Interviewer: The target is the nitrate reductase molybdenum cofactor assembly chaperone from Anaeromyxobacter.

Target sequence: MGGELYERLSELLEYPGPRVGERVAACIARLEARAPAARALREFERLLEGVPVGQLQESYTAAFDLDPSCSPHVGYRLLGPDSRRGTFLARLAARYRARGFSAGRELPDHLTVLLRFLAHAPDEPDRGELVGECLVPALSSLARELRRREHPYAPLAEAIQLVLEVDARGERAR

Starting minibinder: MEDFDKMSIEELVEEAKELLERIMERGGYSKEDKEIYEDLFAAAEERAKKAGPDEYHVLRQLLEYVEVLREIMQ

Designer: All structures and outcomes here are computed predictions about the binding interface, not measurements.

Interviewer: What does M24→L + Y56→L do to the binder?

Designer: It is predicted to strengthen binding, and becomes the working design. In helix 1, leucine keeps methionine's contacts with target L89 and A90, perhaps fitting that nonpolar patch with less flexibility. In helix 3, L56 only grazes target T61, where tyrosine lay against T61 and L66. Neither substitution can be credited alone.

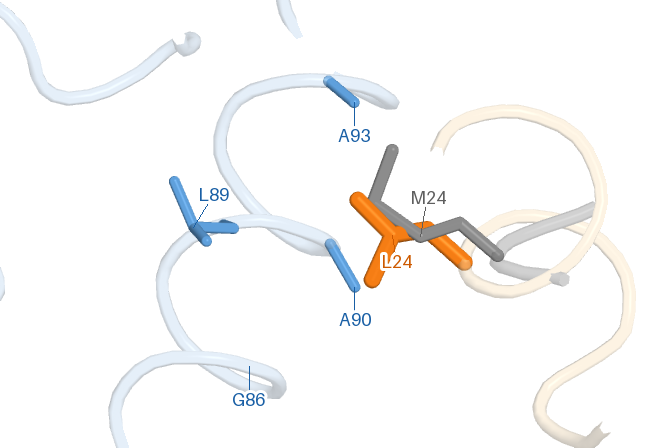
M24→L beside target L89 and A90, with the old side chain gray, the new one orange and target residues blue. These views use one predicted model apiece and draw its polar contacts as dashes; the text goes by what most predictions agree on, which may be fewer bonds.

Interviewer: And L24→F + Q61→N?

Designer: Predicted binding is about the same, so neither is kept. Phenylalanine reaches target A93 as well, while the shorter asparagine in helix 3 retains the hydrogen bond to target E106.

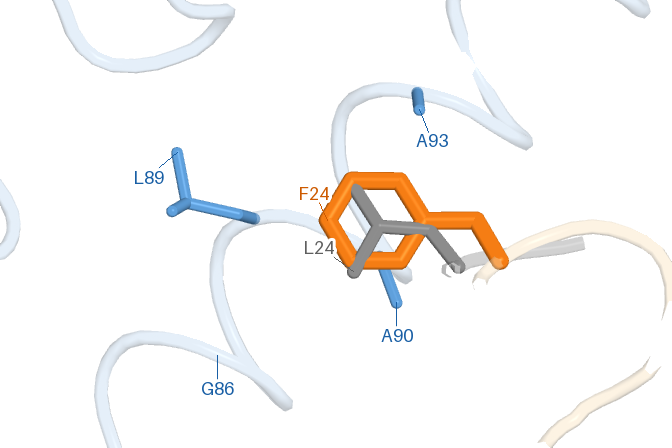
L24→F with target L89, A90 and A93.

Interviewer: How about V13→I + K17→R + Y29→F + H57→R?

Designer: That mutant is predicted to weaken binding and is dropped. In helix 1, position 13 still meets target R105, but 17 loses its hydrogen bond to the target's G104 backbone. In helix 3, R57 gives up histidine's hydrogen bond to target D65 and contact with Y60. Those losses may explain it, as loop position 29 makes no lasting contact either way.

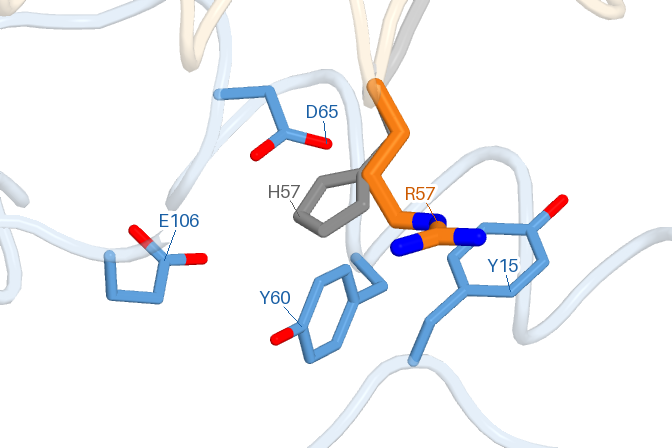
H57→R with target Y15, Y60 and D65.

Interviewer: What happens with Q61→A + Y65→H?

Designer: Binding is predicted to weaken, so the working design stands. Alanine cannot hydrogen-bond to target E106, and histidine, in helix 3, loses tyrosine's bonds to the backbone of R105 and E106, probably for lack of reach. Binder E64 also loses its salt bridge to target R85.

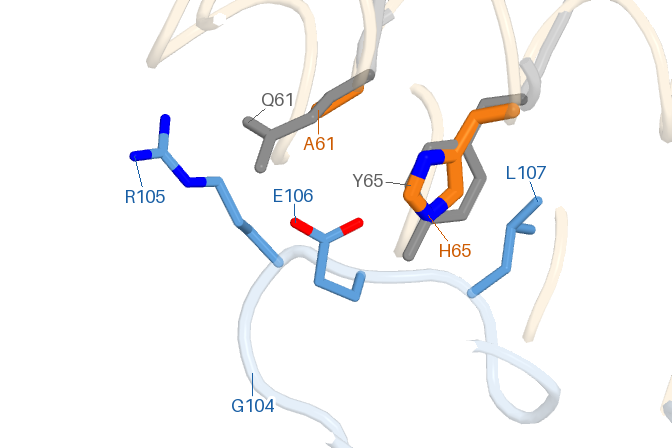
Y65→H + Q61→A beside target R105, E106 and L107.

Interviewer: And R60→L + E71→Q, both in helix 3?

Designer: Predicted binding holds steady, and neither carries forward. Leucine keeps arginine's contact with target D65 and adds L66, while glutamine only skims P81, where glutamate rested. Small gains and losses may cancel.

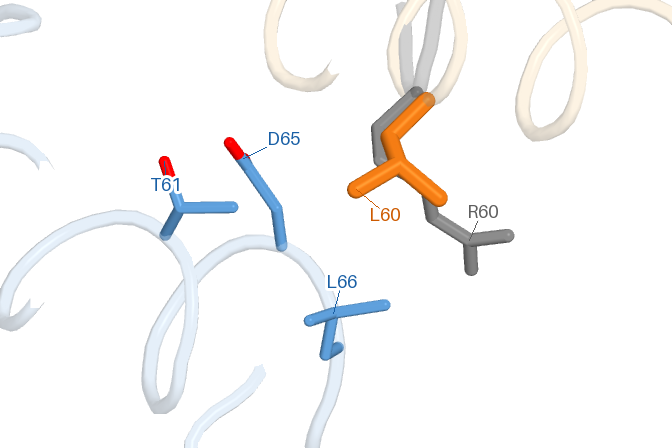
R60→L with target D65 and L66.

Interviewer: What about L56→I + V68→I?

Designer: Again there is no real predicted change, and the working design stays. In helix 3, I56 settles against target T61 and L66, and I68 adds R85 to valine's L89 and L107. The extra contact brings no evident benefit.

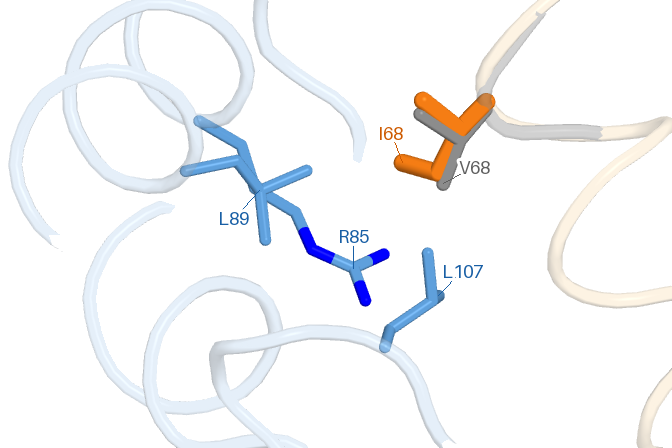
V68→I with target R85, L89 and L107.

Interviewer: How does Q61→G + E64→M fare?

Designer: It is predicted to weaken binding sharply and is discarded. Glycine abandons target R105 and E106 and may loosen helix 3. Methionine keeps target H73 but loses L107 and the R85 salt bridge.

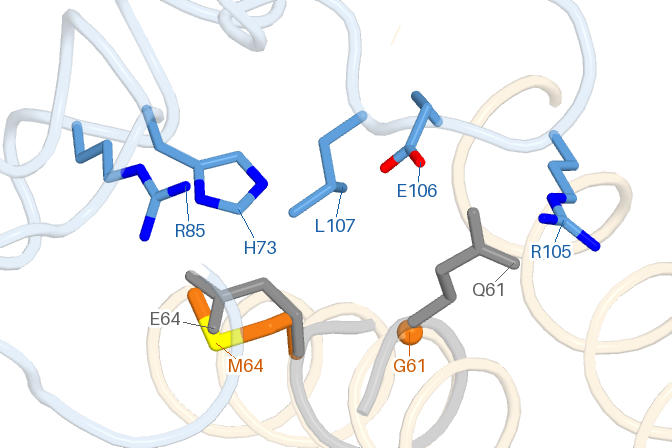
E64→M + Q61→G with target H73, R85, R105 and E106.

Interviewer: And L56→W + H57→F + E64→R + E71→M?

Designer: A large weakening of binding is predicted, so all are dropped. W56 finds no stable contact, and F57 cannot hydrogen-bond to target D65. R64 puts a positive charge near target R85, which plausibly repels it. M71 shifts from target P81 to D82, S83 and R85.

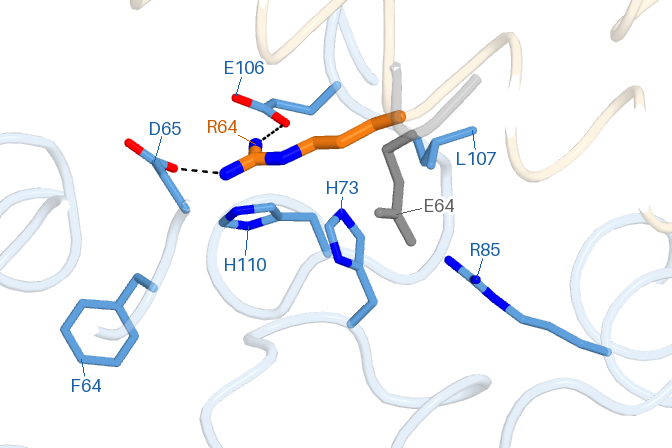
E64→R with target H73, R85 and L107.

Interviewer: What does E64→S + E71→I give?

Designer: This pair is predicted to strengthen binding and joins the working design. Serine gives up the R85 salt bridge and only brushes target H73 and L107, so that bridge is evidently dispensable here. Isoleucine adds target S83 to P81, and binder Y65 gains contact with R105. A small residue at 64 may let its neighbours seat better.

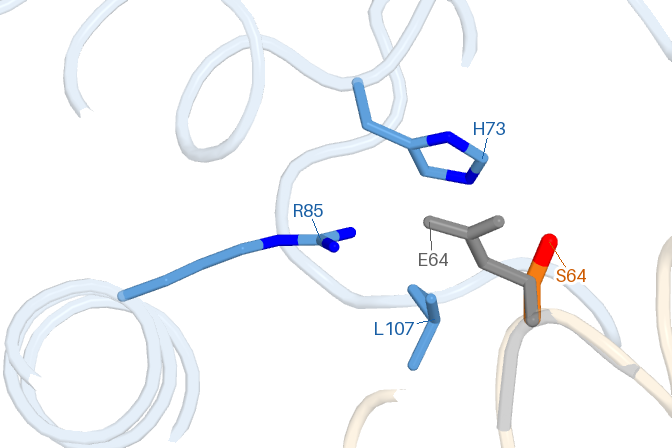
E64→S with target H73, R85 and L107.

Interviewer: How about K17→L + E25→K + Y65→R + I72→M?

Designer: Binding is predicted to weaken greatly, and none is retained. L17 cannot hydrogen-bond to target G104. R65 keeps the bond to the R105 backbone but loses the one to E106, along with the ring's packing. K25, in helix 1, brings like charge to target R97. Closer contact between M72 and target G86 apparently cannot compensate.

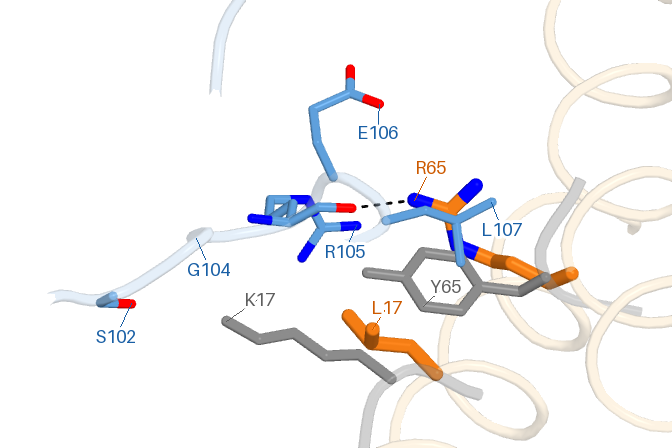
Y65→R + K17→L beside target G104, R105, E106 and L107.

Interviewer: And E10→D + P53→K + Q61→I + V68→A?

Designer: The mutant is predicted to strengthen binding and becomes the working design. In helix 1, D10 forms a salt bridge with target R105, which E10 hardly reached, and binder E14 joins in. In helix 3, K53 pairs with target E58, where proline had no lasting contact. These charge pairs may outweigh I61 touching E106 without a hydrogen bond, and A68 keeping L107 but losing L89.

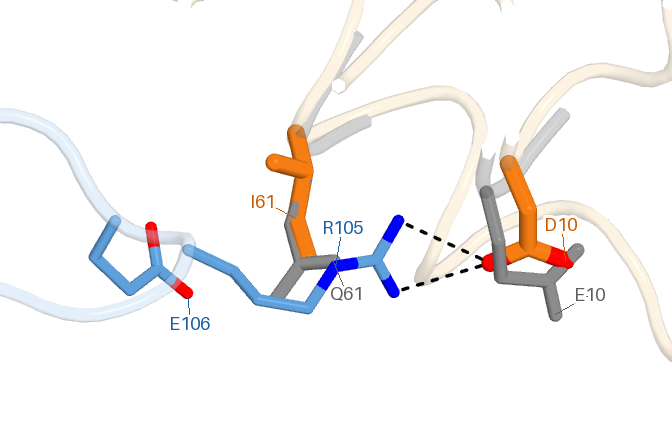
Q61→I + E10→D with target R105 and E106.

Interviewer: What comes of K17→E + E67→L?

Designer: It is predicted to weaken binding considerably, so both go. Glutamate cannot donate lysine's hydrogen bond to the target's G104 backbone, and binder V13 and E14 lose their hold on R105. In helix 3, L67 loses only faint contacts with target P81 and R85, making position 17 the likelier cause.

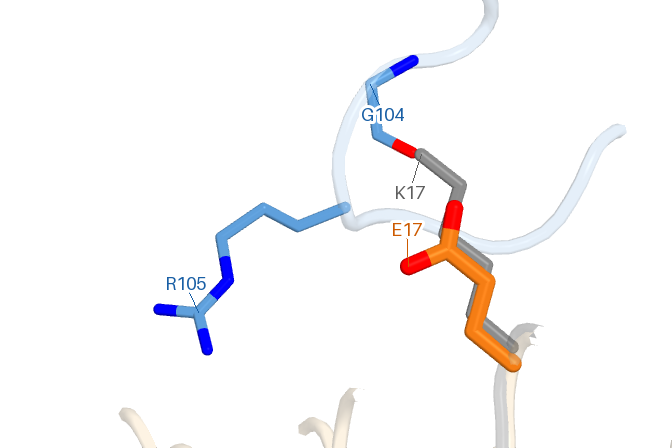
K17→E with target G104 and R105.

Interviewer: And E25→H + R60→E?

Designer: This is predicted to weaken binding severely and is set aside, though the placement is too uncertain to read new contacts. In the working design, E25 lies against target R97, and R60 forms salt bridges with target D65 and E106. Glutamate would plausibly repel both acids, whereas neutral leucine was tolerated earlier.

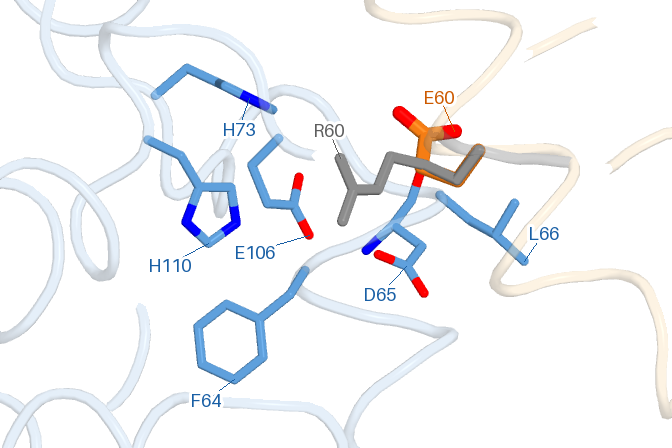
R60→E with target D65 and E106.

Interviewer: What about K17→L + K53→L + V58→E + Y65→I?

Designer: Much weaker binding is predicted, leaving the working design unchanged. L17 touches target R105, but the G104 hydrogen bond goes, as do the E58 salt bridge and tyrosine's backbone bonds. I65 retains only target L107, and position 58 in helix 3 loses its faint touch on R105. The lost polar contacts probably add up.

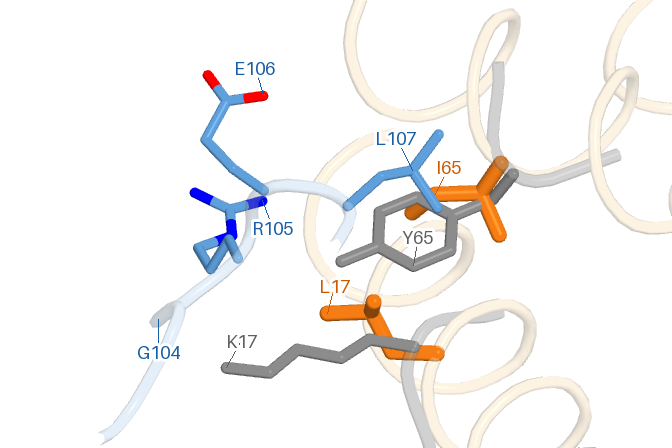
Y65→I + K17→L beside target G104, R105, E106 and L107.

Interviewer: How does K17→L + L24→F + Y65→L + E67→W do?

Designer: It is predicted to weaken binding and is not adopted. F24 meets the same target residues as leucine, and W67 finds no stable partner. The leucines at 17 and 65 touch the target's G104–L107 loop but cannot hydrogen-bond to it, which likely matters more.

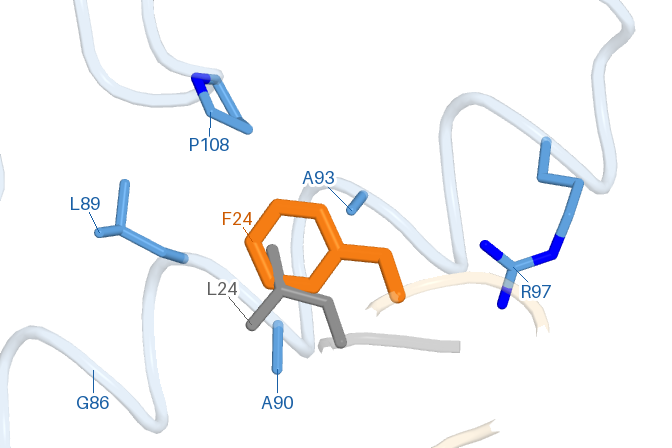
L24→F with target L89, A90 and A93.

Interviewer: And L20→I + S64→A + Y65→W + I72→P?

Designer: Predicted binding weakens markedly, so none is kept. Tryptophan bonds to the target's R105 backbone but no longer to E106. A64 is as marginal as serine, while I20 and P72 lose light contacts with target L107 and G86, respectively. Proline may also distort the end of helix 3.

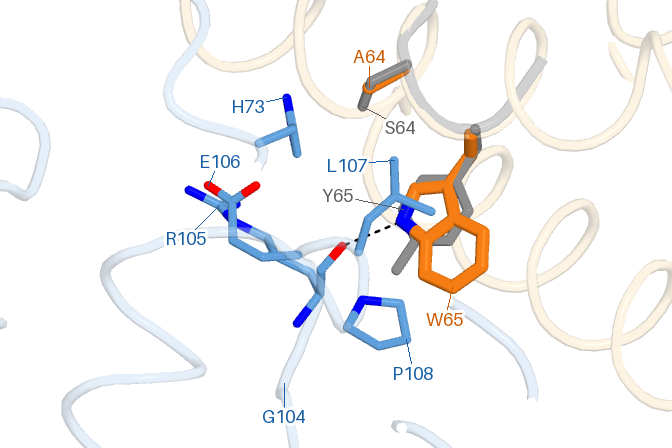
Y65→W + S64→A with target H73, R105, E106 and L107.

Interviewer: Which design is best overall?

Designer: It carries E10→D + M24→L + P53→K + Y56→L + Q61→I + E64→S + V68→A + E71→I. It is predicted to bind far more strongly than the start, with a confidently modelled interface.

Final sequence: MEDFDKMSIDELVEEAKELLERILERGGYSKEDKEIYEDLFAAAEERAKKAGKDELHVLRILLSYVEALRIIMQ

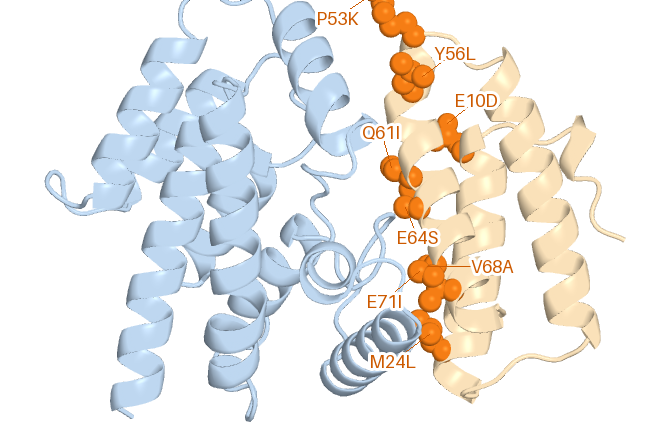
The whole final complex, with the target pale blue, the binder pale orange and side chains that differ from the start as orange spheres.

Interviewer: What does this target want from a binder?

Designer: The predictions favor a firm grip on its G104–L107 loop: lysine at binder 17 and tyrosine at 65 to hydrogen-bond to the backbone, with acids at 10 and 14 and valine at 13 against R105. Its acidic residues suit lysine at 53, histidine at 57 and arginine at 60. Leucine at 24 covers target L89, A90 and A93, and glutamate at 25 faces R97. Isoleucines at 61 and 71 and small residues at 64 and 68 complete the favored set.

The predictions disfavor replacing K17, H57 or Y65, placing like charges together at 25, 60 or 64, and putting glycine or proline at the helical positions tried. Because substitutions always came in groups, each preference remains an inference.